Substitutions in a nanobody designed against a DUF3572 protein

The target is a DUF3572 domain-containing protein from Alphaproteobacteria.

Target sequence: MNSEYPISEADESMALRLIGWVVADSVRADRMLALTGLDPASLRAGLADSALLGALMDFVISHEPDLIACARDLAVEPAALVAARARIGR

Starting nanobody, numbered sequentially rather than by an antibody scheme: DVQLQASGGGSVQAGGSLRLSCVASQNVSSFYAMGWYRQVPGSQRERVALINKFGPAYAGSVEGRFTISRDNAKNSIYLQMNNLKPEDSAVYYCRAETSGEYWGQGTQVTVSS

Predicted complex (target, then binder):
């Protein structure tokens, strides 16, 4: 089976910062868990799997108000988050 | 600009223990995540352990043997490494996710059989 390209350290950093942003706010974290069906352990464990990192980023990116808020709080362009997601995954 | 200082590496026999420390120049409680990575010469750095607000996560190869912890008062994270194996030998780096990605200098861990 062909392994995907290893994600760059910069793209991994962007994903980890985005996920950290989600879990830092209890309302966002609760909504992510409710909508995805994941438990808190899965959010922690997902940080080790590039496919799961991408899926967690999609939770934010697919909802434009969250994408804009996340980009503002992380001091990046919304397009940079979208580009990092595209490079990370399938 | 965040500075990270890693320490605590050394040589031990298989089955032994070591504790790594990483001190940050800024308040670690505000970071989005911190973690430990390791690298064997000729390989890419691999994630060993990560900690965020929801708690720790570990690579499968170290789960049950390694424990990451955070001490906000000392602006530090730690990696307690128990039941060490020769395959754990590597340079260990700490990493922080804040306004950007930051890395400490490595600390060598050598486990002999």
């Amino acid at each position: 089976m062909n392994s995907e390209y290893p994600i760059s350290e910069a793209d991994e950093s962007m994903a980890l910062r985005l996920i950290g942003w989600v879990v830092a706010d209890s309302v966002r974290a609760d909504r992510m868990l409710a909508l995805t069906g994941l438990d808190p352990a899965s959010l922690r464990a997902g940080l080790a799997d590039s496919a799961l990192l991408g899926a967690l980023m999609d939770f934010v990116i697919s909802h434009e108000p969250d994408l804009i808020a996340c980009a503002r709080d992380l001091a990046v362009e919304p397009a940079a988050l979208v580009a990092a997601r595209a490079r990370i995954g399938r | 600009d965040v500075q990270l200082q890693a320490s605590g590496g050394g040589s031990v026999q298989a089955g032994g223990s070591l504790r790594l420390s990483c001190v940050a120049s800024q308040n670690v409680s505000s970071f989005y995540a911190m973690g430990w990575y390791r690298q064997v010469p000729g390989s890419q750095r691999e994630r060993v352990a990560l900690i965020n607000k929801f708690g720790p996560a570990y690579a499968g190869s170290v789960e049950g043997r390694f424990t990451i912890s955070r001490d906000n008062a000392k602006n530090s994270i730690y990696l307690q490494m128990n039941n060490l194996k020769p395959e754990d030998s590597a340079v260990y780096y700490c990493r922080a996710e804040t306004s950007g990605e930051y890395w400490g200098q490595g600390t060598q861990v050598t486990v002999s059989s």

All structures and binding outcomes here come from computational predictions of the complex, not from measurements.

The first variant is S99G, in the binder's CDR3, where Ser99 hydrogen-bonds through its backbone to target Arg17. For this variant, the predicted affinity declines sharply, and no reliable pose emerges. Glycine could make the same backbone bond, so the likely problem is a loop too flexible to hold it in place.

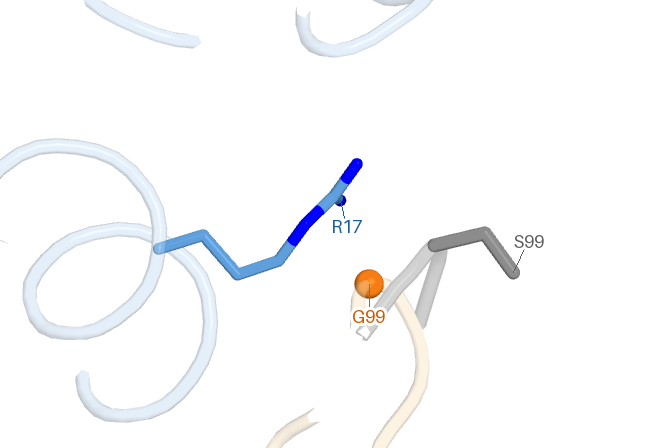
S99G near target Arg17, with the old side chain in gray, the new one in orange and target residues in blue. In every panel, a dashed line is a polar contact in that particular model; some don't hold up in repeat predictions, and the text doesn't count them.

R95Y replaces a CDR3 arginine that forms a salt bridge with target Glu12 and a hydrogen bond to the backbone of target Glu9. The mutant looks like a large step backward in the prediction, and its placement on the target is uncertain. A rigid aromatic ring may fit poorly in this polar spot.

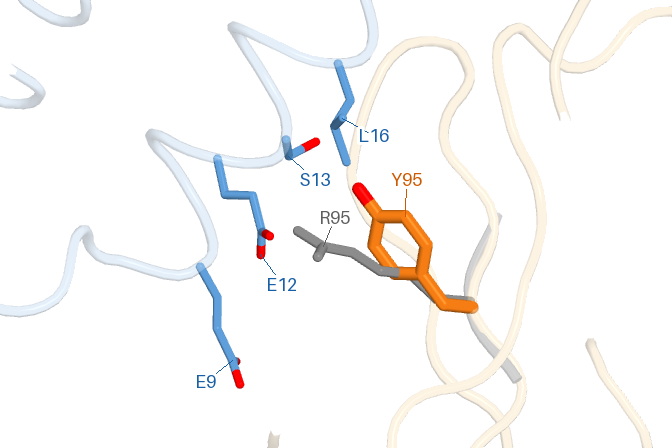
R95Y in superimposed designs, with target Glu9, Glu12, Ser13 and Leu16.

G100T adds a side chain at a CDR3 glycine that only grazes target Arg17. Modelling places it far below the best design so far, still the starting nanobody, and gives no dependable binding mode. So little contact is at stake that loop shape is the likelier cause, since glycine allows backbone angles that a branched threonine resists.

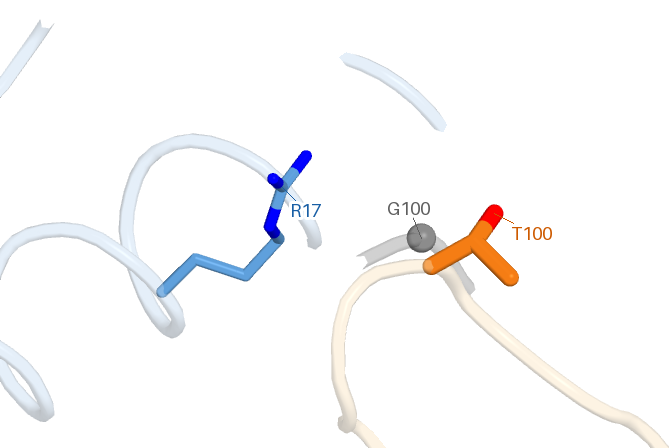
G100T beside target Arg17.

Y32Q alters CDR1, where Tyr32 rests against target Arg17, Gly20, Trp21 and Leu74. Following this substitution, the complex shows severely impaired predicted binding and no convincing pose. Target Gly20 has no side chain, which leaves room for a flat ring beside Trp21 and Leu74. A flexible, polar glutamine probably cannot fill that space as well.

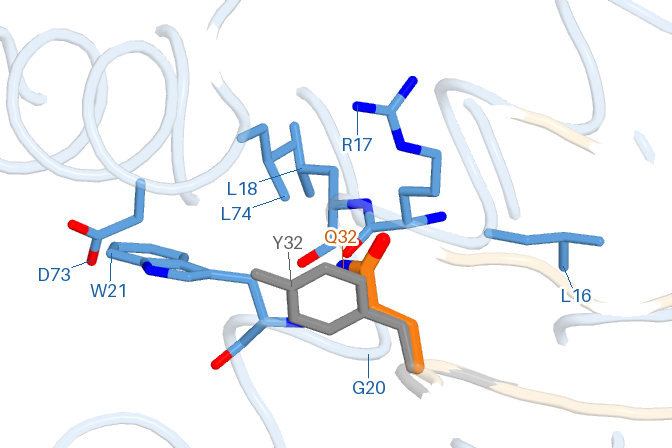
Y32Q in superimposed designs, with target Arg17, Gly20, Trp21 and Leu74.

F54I is in CDR2. Phe54 lies among target Val23, Ala29, Leu33, Pro40, Leu43 and Arg44, and its backbone hydrogen-bonds to Arg44. Once isoleucine is introduced, the nanobody is predicted to bind more tightly, and F54I is carried forward. Ile54 keeps the backbone bond and the packing with Val23, Leu43 and Arg44. Elsewhere, binder Arg95 gains a hydrogen bond to target Ser13, while binder Tyr37 loses target Glu12 and binder Tyr32 loses target Arg17. Contacts alone do not explain the gain, though a smaller hydrophobic group may sit more comfortably here.

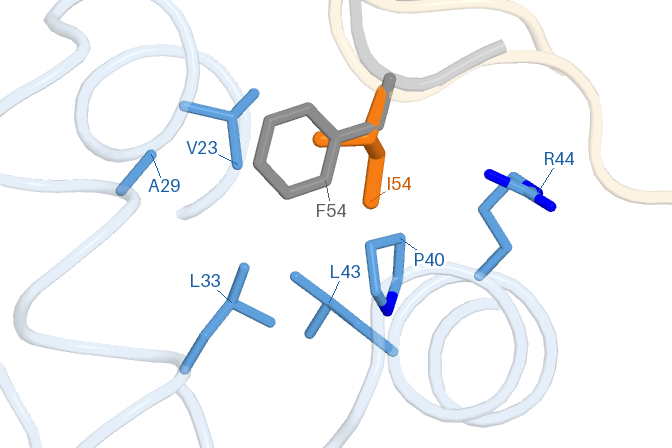
F54I among target Val23, Ala29, Leu33, Pro40, Leu43 and Arg44.

P56R replaces a CDR2 proline that, in the current design, only brushes target Arg44. For the P56R variant, the computed affinity declines. Arg56 makes no more contact than proline does. Binder Asn52 loses its packing with target Val23, although binder Tyr37 regains its bond to target Glu12. Proline's rigidity probably helps to shape this loop, and a positive charge near Arg44 may add to the cost.

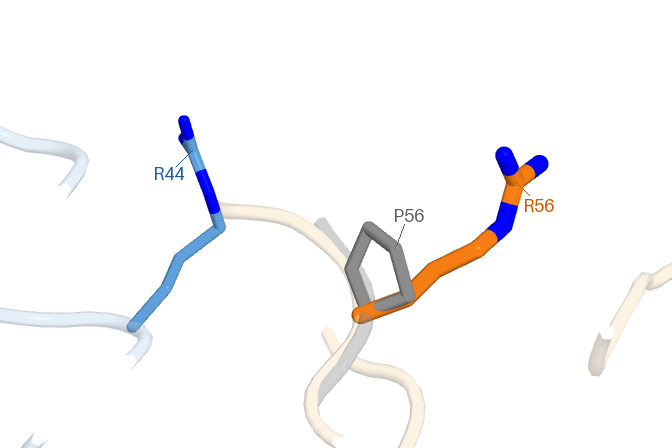
P56R next to target Arg44.

S99R lengthens the CDR3 serine whose backbone binds target Arg17. In the model, this mutant looks like an improvement, and it becomes the best design so far. Arg99 preserves that bond and adds a hydrogen bond to the backbone of target Asp73. A long, positive side chain seems well suited to reaching this acidic end of a target helix.

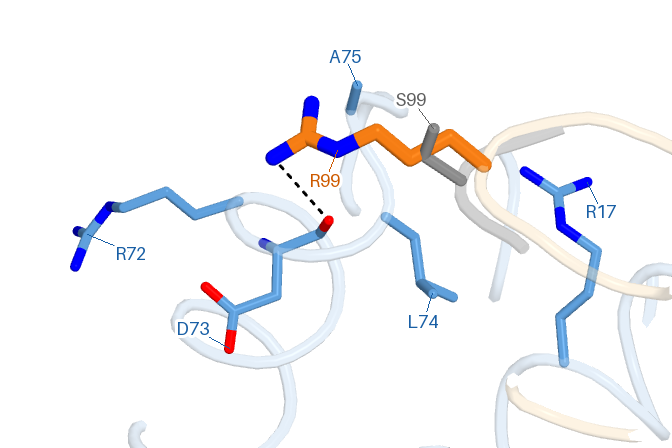
S99R with target Arg17, Arg72, Asp73, Leu74 and Ala75.

The next variant combines Y32S and E101D. Tyr32 covers target Gly20, Trp21 and Leu74, while Glu101, in CDR3, hydrogen-bonds to target Ser13. The prediction puts the pair far below the best design so far, with no trustworthy pose. Loss of the ring is the natural suspect, given Y32Q, but this variant cannot separate the two effects.

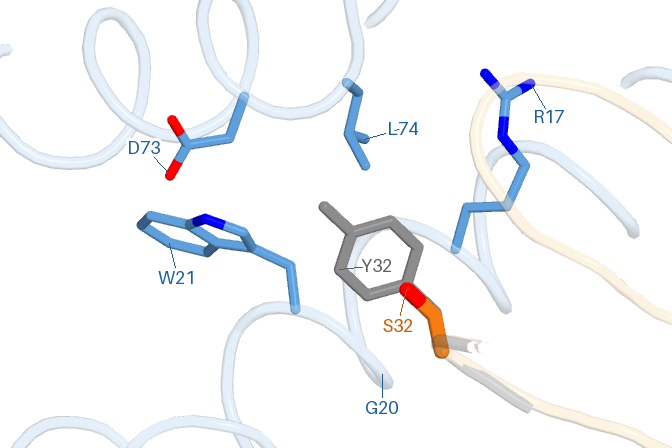
Y32S in superimposed designs, with target Gly20, Trp21 and Leu74.

Y32K is paired with N52S. The first removes the same ring from target Gly20, Trp21 and Leu74, and the second shortens a CDR2 asparagine that touches target Val23. Following these substitutions, predicted binding is badly impaired, and the nanobody has no well-defined placement. Lysine is probably a poor stand-in for the ring, especially near the positive target Arg17, though N52S may contribute too.

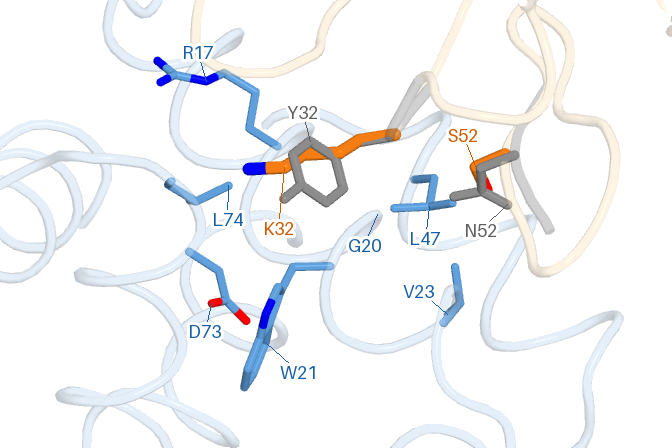
Y32K and N52S in superimposed designs, with target Arg17, Gly20, Trp21, Val23 and Leu74.

N52L and K53E change neighboring CDR2 residues. Both Asn52 and Lys53 contact target Val23, and Lys53 also meets target Ala24. With the two introduced, the nanobody is expected to be a tighter binder, and both are kept. Leu52 spans target Val23 and Leu47, the latter a contact that binder Leu50 gives up, while Glu53 retains the packing of lysine. Binder Tyr37 hydrogen-bonds to target Glu12, and binder Arg95 to the backbone of target Glu9. Leucine plausibly suits this hydrophobic surface better than asparagine, but neither substitution is tested alone.

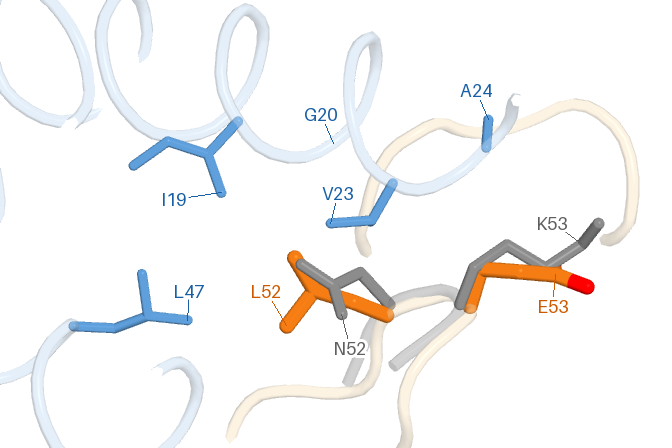
N52L and K53E with target Ile19, Gly20, Val23, Ala24 and Leu47.

R95F replaces the CDR3 arginine, now hydrogen-bonded to target Ser13 and the backbone of target Glu9. For this variant, the modelled affinity falls steeply. The pose shifts, and Phe95 ends up against target Arg17. Binder Tyr32 and Leu52 find new packing, but three framework interactions disappear: binder Tyr37 with target Glu12, binder Arg45 with target Glu9, and binder Arg47 with the backbone of target Leu47. As with tyrosine, a ring here seems incompatible with the original seating.

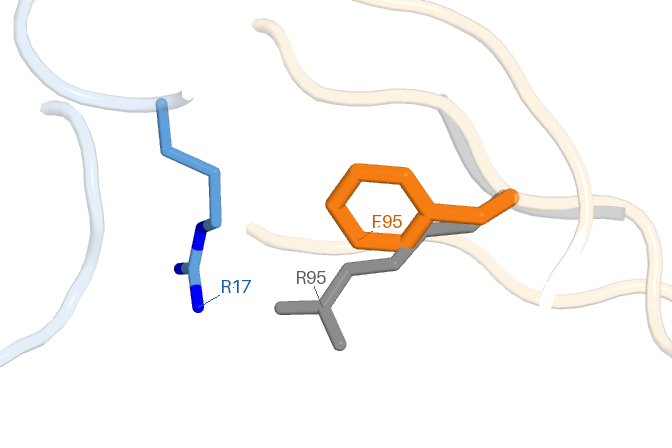
R95F in superimposed designs, with target Arg17.

R99K exchanges one positive residue for another in CDR3, where the steady contact of Arg99 in this design is its backbone bond to target Arg17. Computationally, the mutant looks like a wash, so arginine stays. Lys99 makes the same bond. A long, positive side chain may be all this position needs, without arginine's particular hydrogen-bonding pattern.

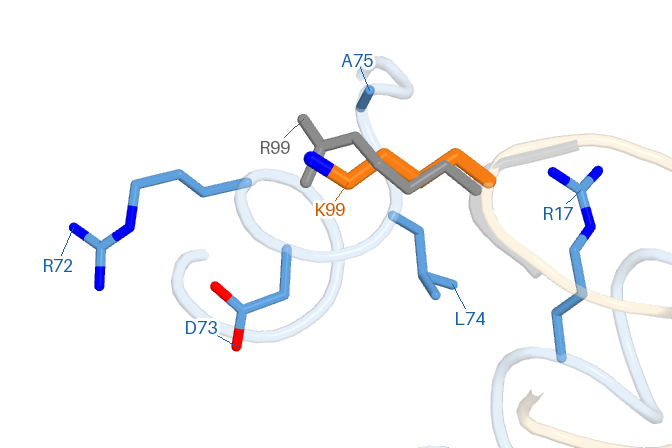
R99K with target Arg17, Arg72, Asp73, Leu74 and Ala75.

T98Y enlarges a CDR3 threonine whose backbone hydrogen-bonds to target Arg17. The prediction places it above the best design so far, and it is carried forward. Tyr98 no longer makes that bond and only skims target Arg17 and Leu74. Its neighbor Arg99, however, now packs against Leu74. Binder Arg95 loses its bond to target Glu9, and binder Glu101 sits close to that same acidic residue. The benefit is probably indirect, perhaps through a loop conformation that positions Arg99 better.

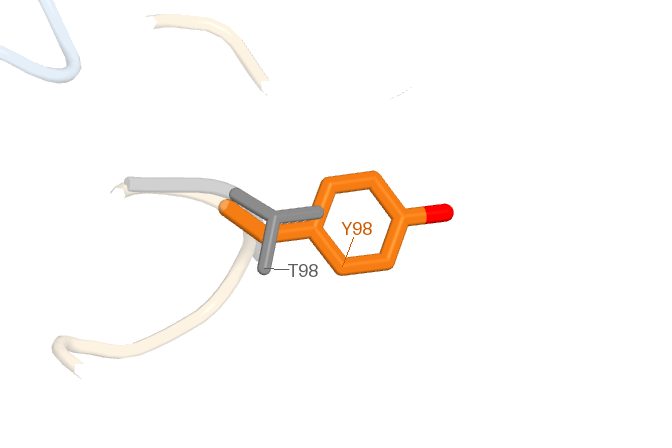
Close-up of T98Y, with no target residue near enough to be drawn.

G55V puts a branched side chain on a CDR2 glycine that has only marginal contact with target Arg44. Following G55V, the complex shows much weaker predicted binding. Val55 does pack against target Pro40 and Arg44, but binder Leu52 loses target Leu47, binder Glu53 loses target Ala24, and binder Tyr37 loses its bond to target Glu12. Valine likely distorts the turn or wedges it away from the target, and a few added contacts in CDR3 do not compensate.

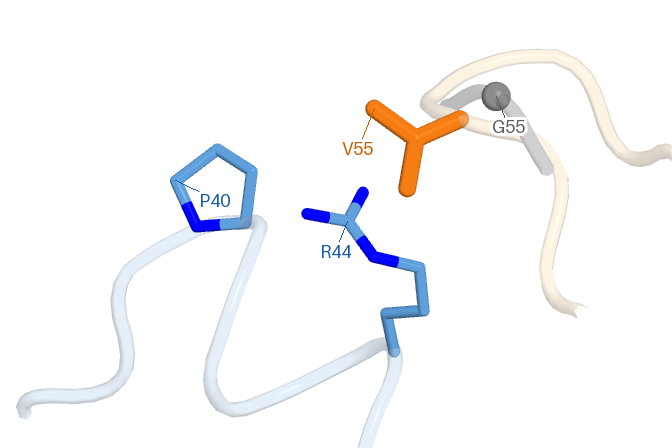
G55V beside target Pro40 and Arg44.

V28I and A57S are made together. Val28, in CDR1, has no consistent target contact, and Ala57, in CDR2, leans on target Arg44. With both introduced, the nanobody is predicted to bind about as tightly as before, and neither is kept. Ile28 remains off the interface. Ser57 keeps the packing and adds a hydrogen bond to the backbone of Arg44, which may do little more than replace a bond to water.

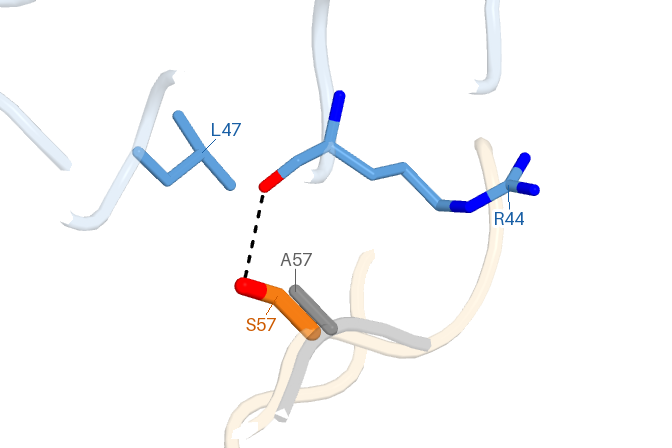
A57S with target Arg44 and Leu47.

R95E reverses the charge of the CDR3 arginine, which at this stage forms a salt bridge with target Glu12. For the R95E variant, the predicted affinity holds steady, and arginine is retained. Glu95 has no lasting target contact. Binder Glu97 trades its packing on target Leu16 for a salt bridge with target Arg17, and binder Leu52 reaches target Ile19, while binder Tyr37 and Arg99 lose their bonds to target Glu12 and Arg17, respectively. These changes may cancel out. The Arg95 salt bridge thus appears dispensable, which suggests that tyrosine and phenylalanine suffer from their shape or bulk more than from the missing charge.

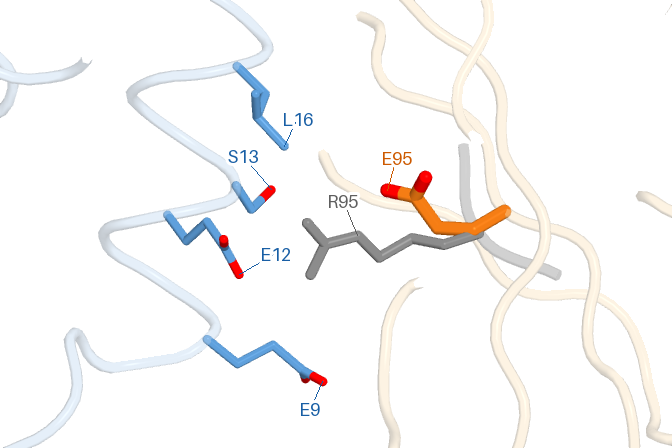
R95E with target Glu9, Glu12, Ser13 and Leu16.

P56Y replaces the CDR2 proline, whose backbone now hydrogen-bonds to target Arg44. The modelled mutant looks like a major step backward. Tyr56 loses the bond and hardly meets Arg44, and binder Arg99 loses its packing with target Leu74. Together with P56R, this suggests that the loop depends on proline's constrained backbone and has little use for a large side chain here.

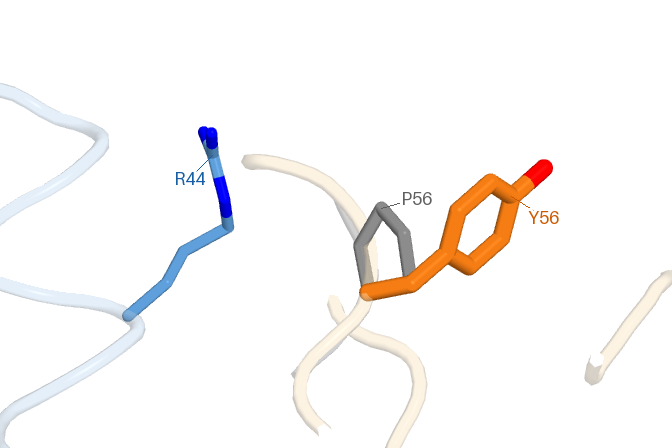
P56Y next to target Arg44.

E101D shortens a CDR3 glutamate that touches target Ser13 and lies near the like-charged target Glu9. The prediction places it level with the best design so far, and it is not adopted. Asp101 keeps the Ser13 contact without the close approach to Glu9. Binder Arg95 regains its bond to the Glu9 backbone, and binder Glu97 again swaps target Leu16 for a salt bridge with target Arg17. The repulsion is apparently minor, or its relief is offset. This tolerance also points to Y32S as the main liability in the earlier pair, although the background differs.

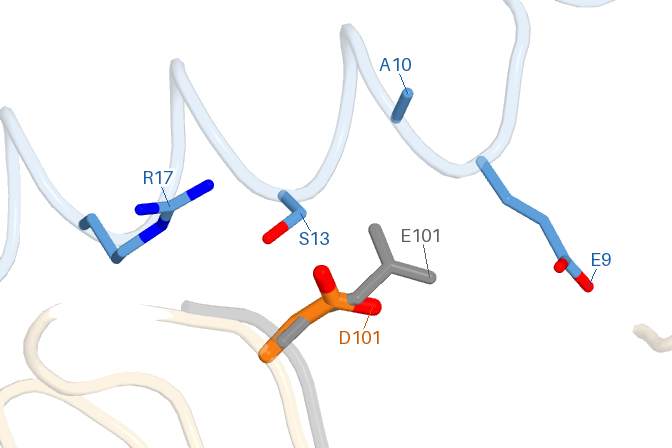
E101D with target Glu9, Ala10, Ser13 and Arg17.

The best design overall carries N52L, K53E, F54I, T98Y and S99R. It is predicted to bind far better than the starting nanobody, with a confidently modelled interface.

Final sequence: DVQLQASGGGSVQAGGSLRLSCVASQNVSSFYAMGWYRQVPGSQRERVALILEIGPAYAGSVEGRFTISRDNAKNSIYLQMNNLKPEDSAVYYCRAEYRGEYWGQGTQVTVSS

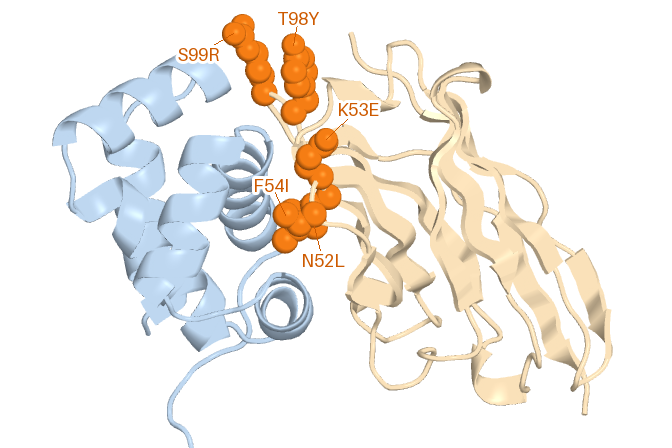
The final complex, with the target in pale blue, the binder in pale orange and side chains that differ from the start as orange spheres.

Against this largely helical site, the predictions favor keeping the ring of binder Tyr32 over target Gly20, Trp21 and Leu74, with aliphatic side chains at binder positions 50, 52 and 54 covering target Leu16, Val23, Leu43 and Leu47. In CDR3 they favor a long, positive residue at 99, near target Asp73 and Leu74, and tyrosine at 98, apparently for an indirect effect. Binder Tyr37, Arg45 and Arg47 supply polar partners for target Glu9 and Glu12, and binder Glu97 meets target Ser13, though none of these four is varied. Binder positions 95 and 101 allow some choice among charged residues.

The predictions disfavor swapping Tyr32 for a nonaromatic polar residue, placing an aromatic ring at 95 or glycine at 99, and putting larger residues in place of Gly55, Pro56 or Gly100. Those last three touch the target only lightly, but they probably hold the loops in the shape the rest of the interface needs.